A histidine sat on an exposed strand of the large ribosomal subunit protein uL23, with lysines on one side and a patch of hydrophobic side chains on the other. That surface was our target, and the binder was a helical miniprotein of 66 residues. Every structure and change in binding described here was predicted by a computational model, and none was observed in an experiment.

The target sequence was: MTATGVADRGRILQNPRVTEKVTFLAEKDNVYTFNVTADATKQTVSELITRLYKVHPTKVHILPVPSKRVFVRGKRGVKRGGRKAYVFLKKGEKIELV

The binder started as: PSRLEIIDRRFQARMDEYVIRVAKIEDFLEANGASPAAVERVSRRAYALGAEIYEAVNAFVEEQEQ

Co-folded model of the target and the binder:
Amino acid sequence: MTATGVADRGRILQNPRVTEKVTFLAEKDNVYTFNVTADATKQTVSELITRLYKVHPTKVHILPVPSKRVFVRGKRGVKRGGRKAYVFLKKGEKIELV
Amino acid sequence: PSRLEIIDRRFQARMDEYVIRVAKIEDFLEANGASPAAVERVSRRAYALGAEIYEAVNAFVEEQEQ
Repeated sequence: MTATGVADRGRILQNPRVTEKVTFLAEKDNVYTFNVTADATKQTVSELITRLYKVHPTKVHILPVPSKRVFVRGKRGVKRGGRKAYVFLKKGEKIELV
Repeated sequence: PSRLEIIDRRFQARMDEYVIRVAKIEDFLEANGASPAAVERVSRRAYALGAEIYEAVNAFVEEQEQ
């Protein structure tokens, strides 16, 4: 029953709505993206990805994603932003996403 | 998908390319003798600019939605 959120440090990789779009970057430049919490740092994300997927991140960059206004069924709403971590892996390593 | 959703997806792809380009610039600087501190300064500024670009494009998309 484990969600894709990891129990240890689960607050760091929150809502890993790591969608199939992540794989496009993985095929070309071996980069995977994750939604992370505000507490995430390059080091904590790197350590967690190493433990969870047994891979060797070479770089981790985190880019803030601002909130934006959207229309849902004709009403205005807000799509919350967050932080998107880009995890670069060594050549040949992969993360299998389900 | 709607026209606005397509624009948003294409913009996301461009931001992903930006991040990858910054990583390649970091590799270039390291190969040419930049200290870790110098690389970090460049990286930090690049991602601050990336965040500003993100906000500007979101404003454009919001204008298209009225």

The binder's first helix crossed the target's Y86 and F88, its second followed L63 to P66, and both reached that histidine, H61. Each mutant was compared with the best design up to that point, which I'll call the parent sequence.

The first mutant combined E17Q, F60W and E65Q, and was expected to enhance affinity. Binder E65 had rested against target F71, whereas Q65 hydrogen-bonded to the backbone of R69 and F71 and touched V70. Positions 17 and 60 made no lasting contact, but no single mutation could be credited. All three were kept.

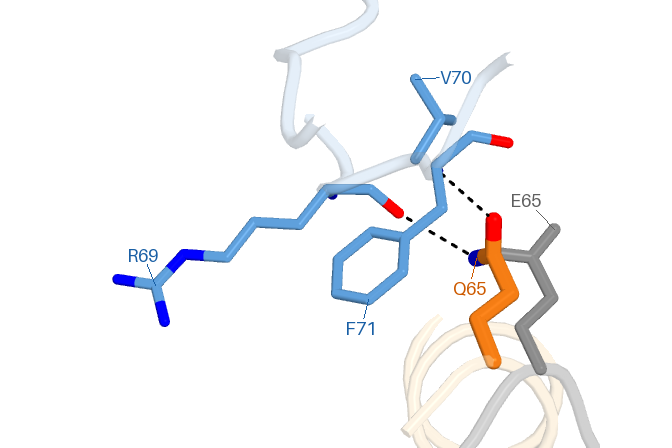
E65Q is shown near target R69, V70 and F71, with the old side chain gray, the new one orange and the target's residues blue. Here and below, any dashes link polar atoms that lie close in one sampled model; the text goes by what most predictions agree on, which may be fewer bonds.

E26V, on the first helix, was expected to reduce affinity. The glutamate had formed a salt bridge with target K59 and a hydrogen bond with H61. Valine could offer neither, which probably explained the loss, so E26 stayed.

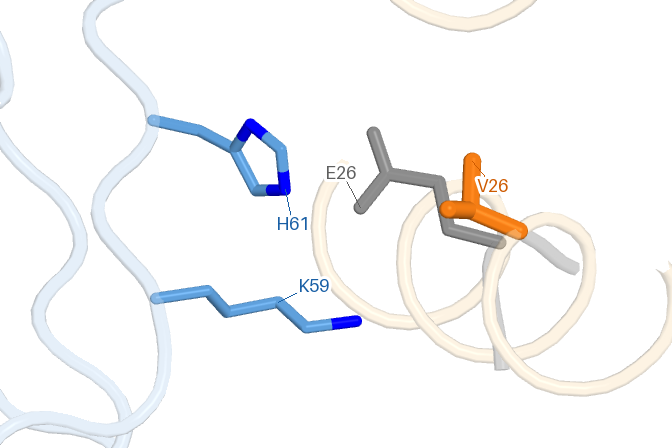
E26V is shown beside target K59 and H61.

On the second helix, Y47E was expected to enhance affinity. The tyrosine had leaned on target H61 and hydrogen-bonded to it. Glutamate kept a bond to H61, added one to the I62 backbone and paired with K42, apparently making fuller use of this polar spot. It entered the parent sequence.

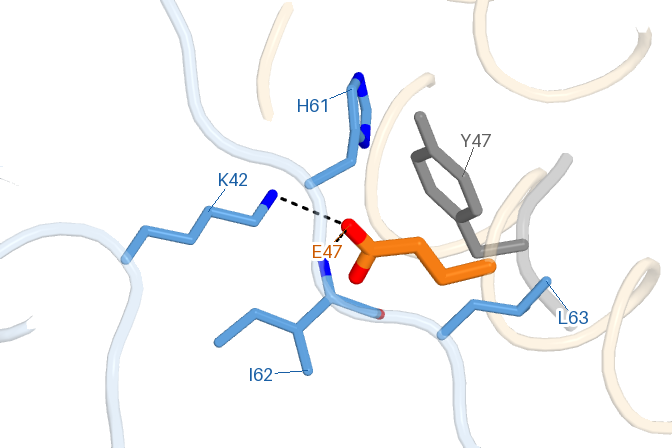
Y47E is shown with target K42, H61, I62 and L63.

Next came D8E, S43N and E47D, together expected to enhance affinity. Binder S43 had only grazed the target, but the longer asparagine hydrogen-bonded to K42, H61 and the V60 backbone, as suits an amide that both donates and accepts. Binder D47 retained the glutamate's partners and also settled against H61, while position 8 lost its salt bridge to target K68. All three were carried forward.

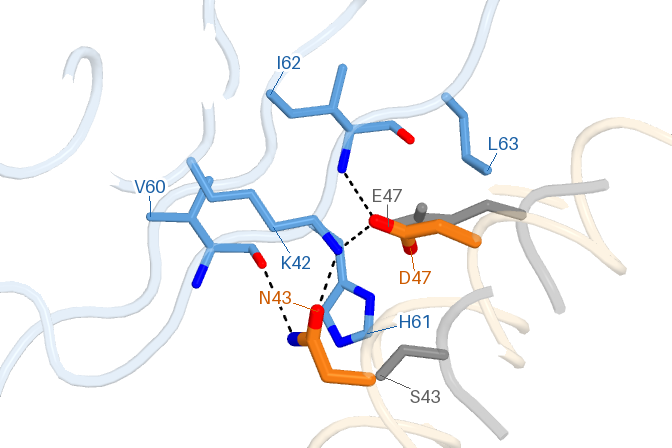
E47D and S43N are shown among target K42, V60, H61, I62 and L63.

V61M was expected to leave affinity about the same. Neither side chain held a steady contact with the target, and the valine remained.

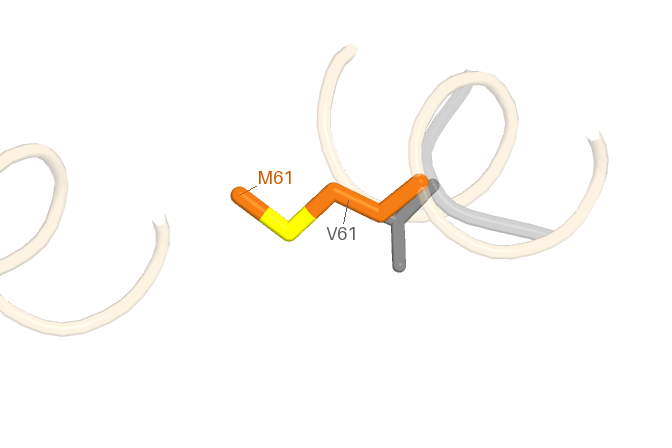
V61M is shown with no target residue close enough to draw.

Taken alone, D47E was expected to reduce affinity. Glutamate still reached target K42 and the I62 backbone, but lost its contacts with H61. With asparagine at binder position 43, the shorter aspartate seemed to fit better, and it stayed.

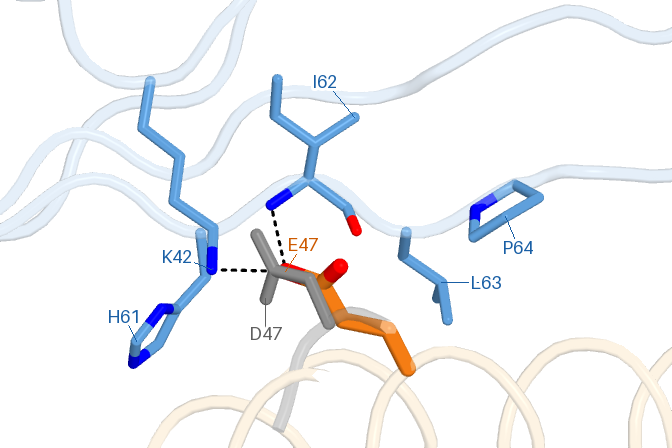
D47E is shown with target K42 and H61 through P64.

N43T was expected to reduce affinity sharply. Threonine merely brushed target K42 and H61, giving up the asparagine's hydrogen bonds to both and to the V60 backbone. Its short, branched side chain presumably could not span those partners, and it was set aside.

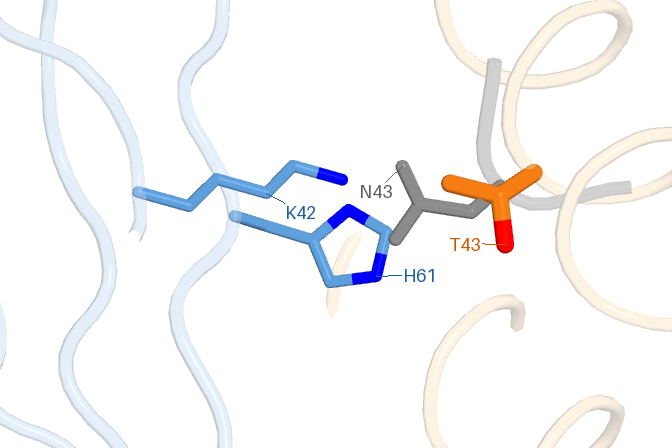
N43T is shown near target K42 and H61, with the old binder laid onto the new pose.

For E8D, D47M and V61M together, little change in affinity was expected. Methionine traded the polar bonds of binder D47 for packing against target I62 and L63. Meanwhile binder D8 paired with target K68 and K79, and salt bridges formed elsewhere to K59 and K42. Gains may have offset losses, and the parent sequence stood.

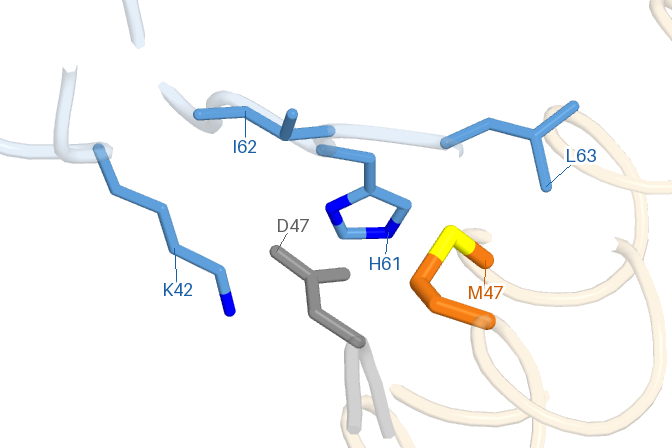
D47M is shown with target K42, H61, I62 and L63.

E8D by itself was expected to make no appreciable difference to affinity. This time neither acid engaged the target steadily, suggesting that salt bridges from this position were unreliable. Binder E8 stayed.

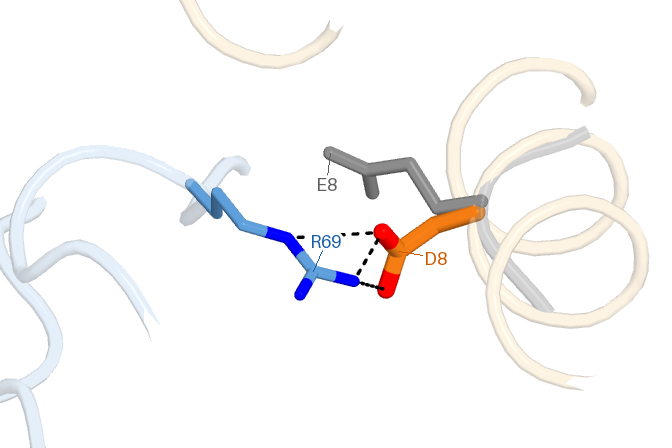
E8D is shown near target R69, with the old binder laid onto the new pose.

With Q12E, affinity was expected to hold steady. The glutamine had skimmed target K84 and Y86, and glutamate formed salt bridges with R17 and K84. Exposed charges may gain little by exchanging water for each other, and the mutation was not kept.

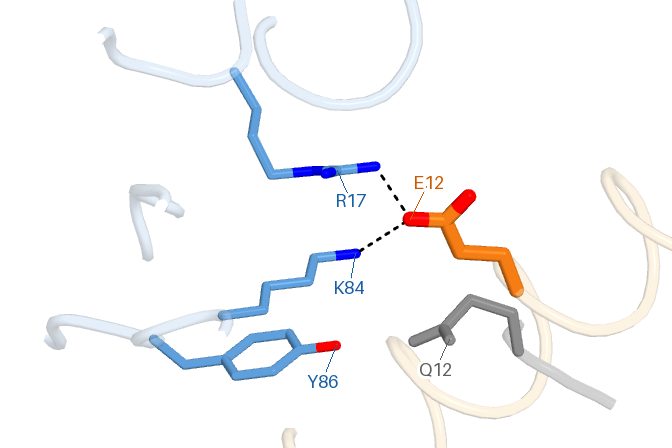
Q12E is shown beside target R17, K84 and Y86.

The mutant carrying I20E, E26K and D27E was expected to reduce affinity greatly, and could not be placed reliably on the target. Binder I20 had nestled among target L25, D29, V31 and F88, an unwelcoming place for an acid, and E26K put a positive charge near target K59. Either could have contributed, and the set was dropped.

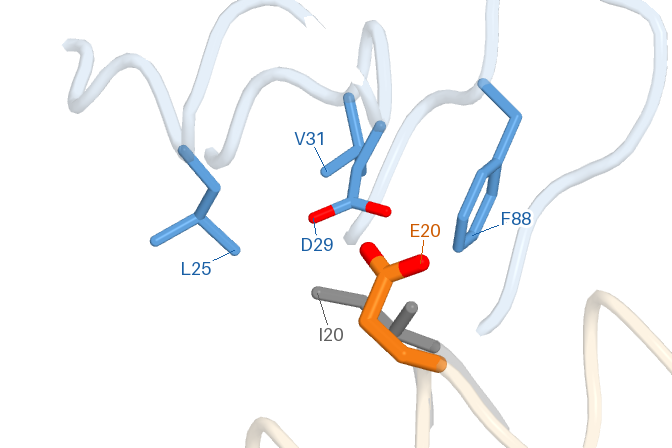
I20E is shown with target L25, D29, V31 and F88, the mutant laid onto the earlier design's pose.

A51W was expected to leave affinity essentially unchanged. Alanine had touched target P64, and tryptophan also reached L63 and R83 and hydrogen-bonded to the I62 backbone. The contacts did not explain why this brought no benefit. Alanine remained.

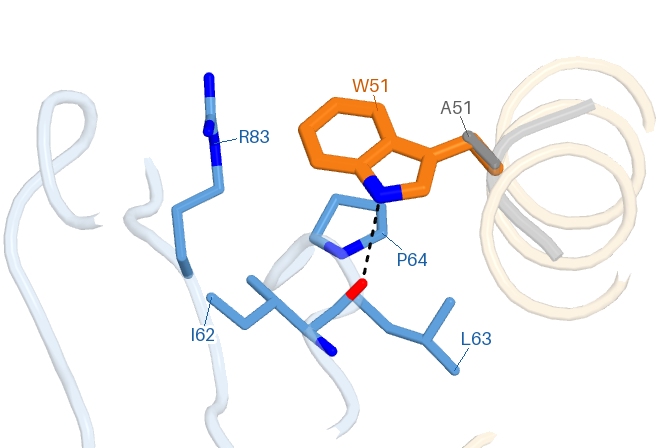
A51W is shown against target I62, L63, P64 and R83.

Together, K24L, N43H and A51K were expected to reduce affinity severely, and no dependable bound arrangement emerged. They removed the lysine that paired with target D29, replaced the hydrogen-bonding asparagine and put a charge beside target P64. Their effects could not be separated, and none was retained.

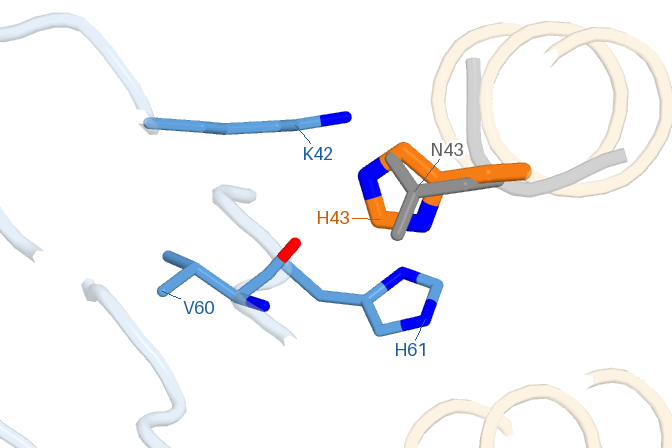
N43H is shown with target K42, V60 and H61, the mutant laid onto the earlier design's pose.

M15V, V22K and N43T were expected to reduce affinity by a wide margin. Position 15 stayed at the fringe, and position 22 swapped packing against target H61 for a hydrogen bond. Binder T43 had no stable contact, and D47 lost its salt bridge to target K42. Given its effect alone, N43T was a likely contributor, and the parent sequence stood.

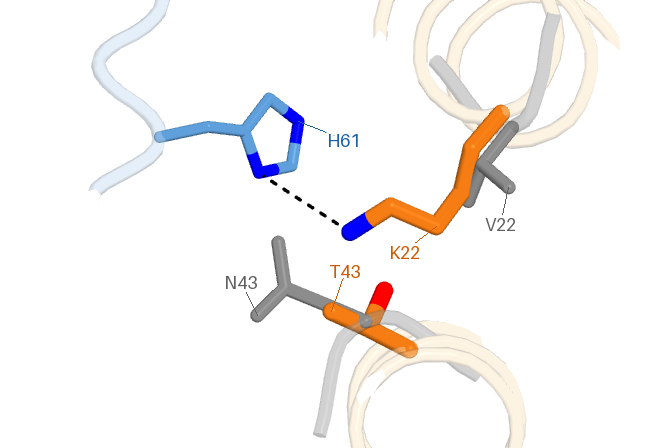
N43T and V22K are shown around target H61, with the old binder laid onto the new pose.

The combination of A23S, N43S and D47E was expected to reduce affinity. Binder S23 gained hydrogen bonds to target K59, and S43 and E47 still reached K42 and H61. However, the bonds to the target backbone at V60 and I62 disappeared, which may have outweighed the gain. These mutations were left behind.

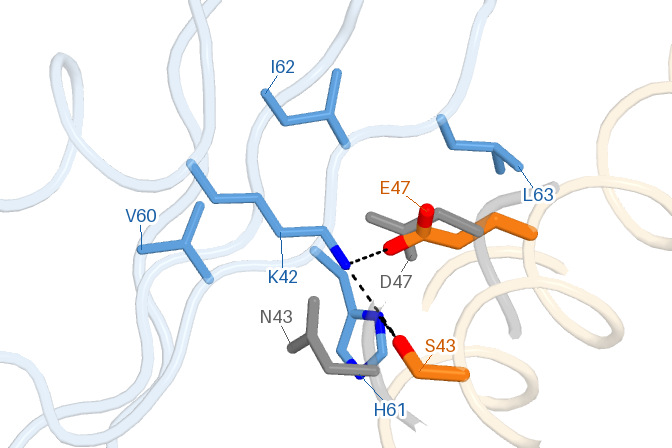
D47E and N43S are shown with target K42 and V60 through L63.

With D16H, A23N and E26S, a large reduction in affinity was expected, and the binder's placement became uncertain. Binder D16 had bonded to target K84 and Y86, A23 had fitted against K59 and F88, and E26 had reached H61. Lost acids and crowding at position 23 were both plausible causes, and nothing was kept.

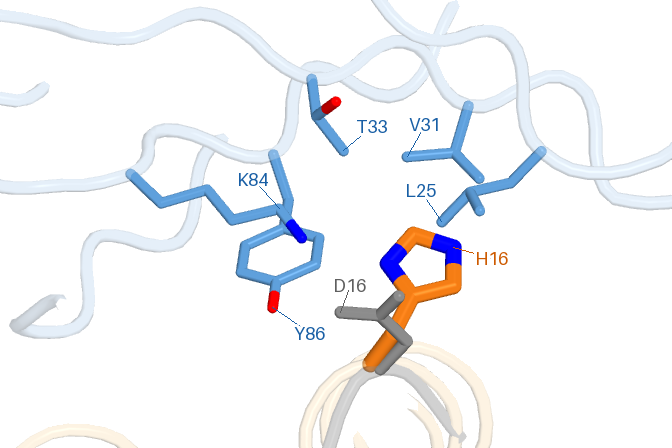
D16H is shown with target L25, V31, T33, K84 and Y86, the mutant laid onto the earlier design's pose.

Another mutant joined A23S and N43S with D47Q, and was expected to reduce affinity. Binder S23 again bonded to target K59, but S43 bonded only to K42, and Q47 simply lay against P64. The polar network around target H61 had largely dissolved, probably accounting for the decline. The parent sequence was retained.

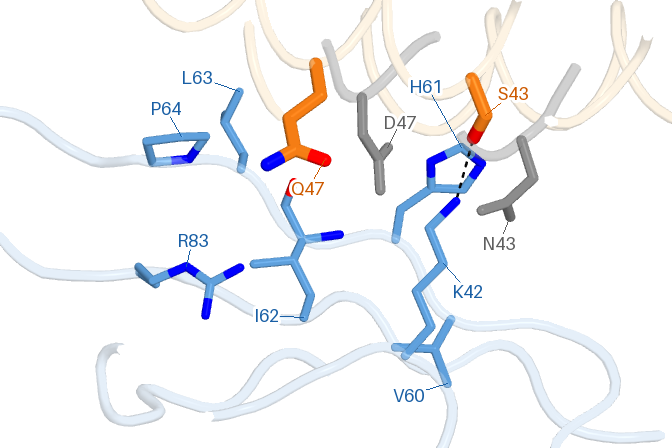
D47Q and N43S are shown with target K42, V60 through P64, and R83.

E26L was expected to reduce affinity markedly. Leucine lost the glutamate's contact with target K59 and its hydrogen bond to H61, and binder N43 let go of target K42. As with valine, a nonpolar side chain seemed ill suited here, so glutamate stayed.

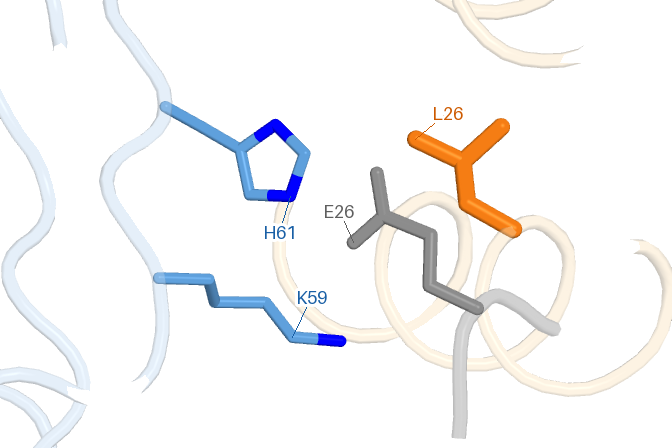
E26L is shown beside target K59 and H61.

Q12Y, V19W and D47W were jointly expected to reduce affinity steeply, and gave no trustworthy complex. Binder V19 had been tucked among target H61, L63, Y86 and F88, where tryptophan may have been too bulky, and D47W removed the acid facing K42. The set was rejected.

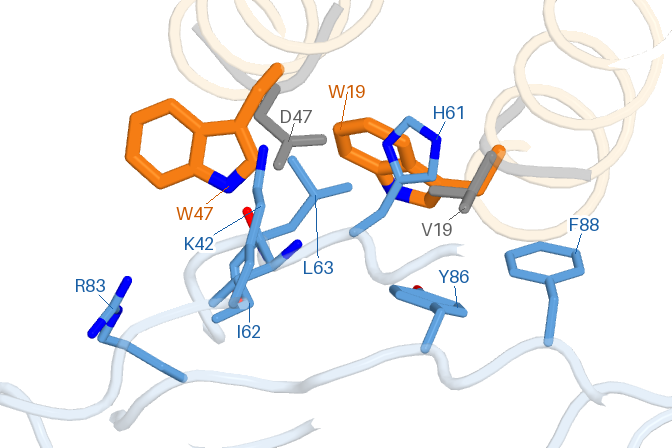
V19W and D47W are shown near target K42, H61, L63, Y86 and F88, the mutant laid onto the earlier design's pose.

The best design overall was therefore the fourth mutant, differing from the start by D8E, E17Q, S43N, Y47D, F60W and E65Q. Its interface was modelled with confidence, and together these mutations were expected to enhance affinity greatly.

Its sequence was: PSRLEIIERRFQARMDQYVIRVAKIEDFLEANGASPAAVERVNRRADALGAEIYEAVNAWVEEQQQ

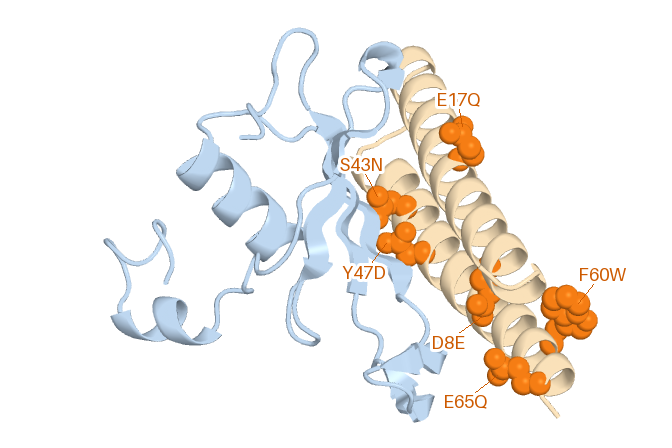
The whole final complex is shown with the target pale blue, the binder pale orange and the side chains that differ from the start as orange spheres.

So what did this target want? The predictions favored polar side chains of well-matched length around its H61. On the binder, that meant asparagine at 43 and aspartate at 47, each reaching target K42, H61 and the strand's backbone, and glutamate at 26, bonding to H61 beside K59. Single mutations supported all three choices, although methionine at 47 was tolerated in combination.

The favored design also laid compact hydrophobic residues, V19, I20 and A23, over the patch around target F88, and Y54 along target L63, P64 and P66. Binder D16, K24 and D27 met opposite charges at target K84, D29 and K59, respectively. None of these binder positions was tested alone, so their preferences were less certain.

The predictions argued against nonpolar residues at binder position 26, threonine at 43 and, more tentatively, charge or bulk in the hydrophobic patch. Extra contacts from positions 12 and 51 brought no expected gain in affinity.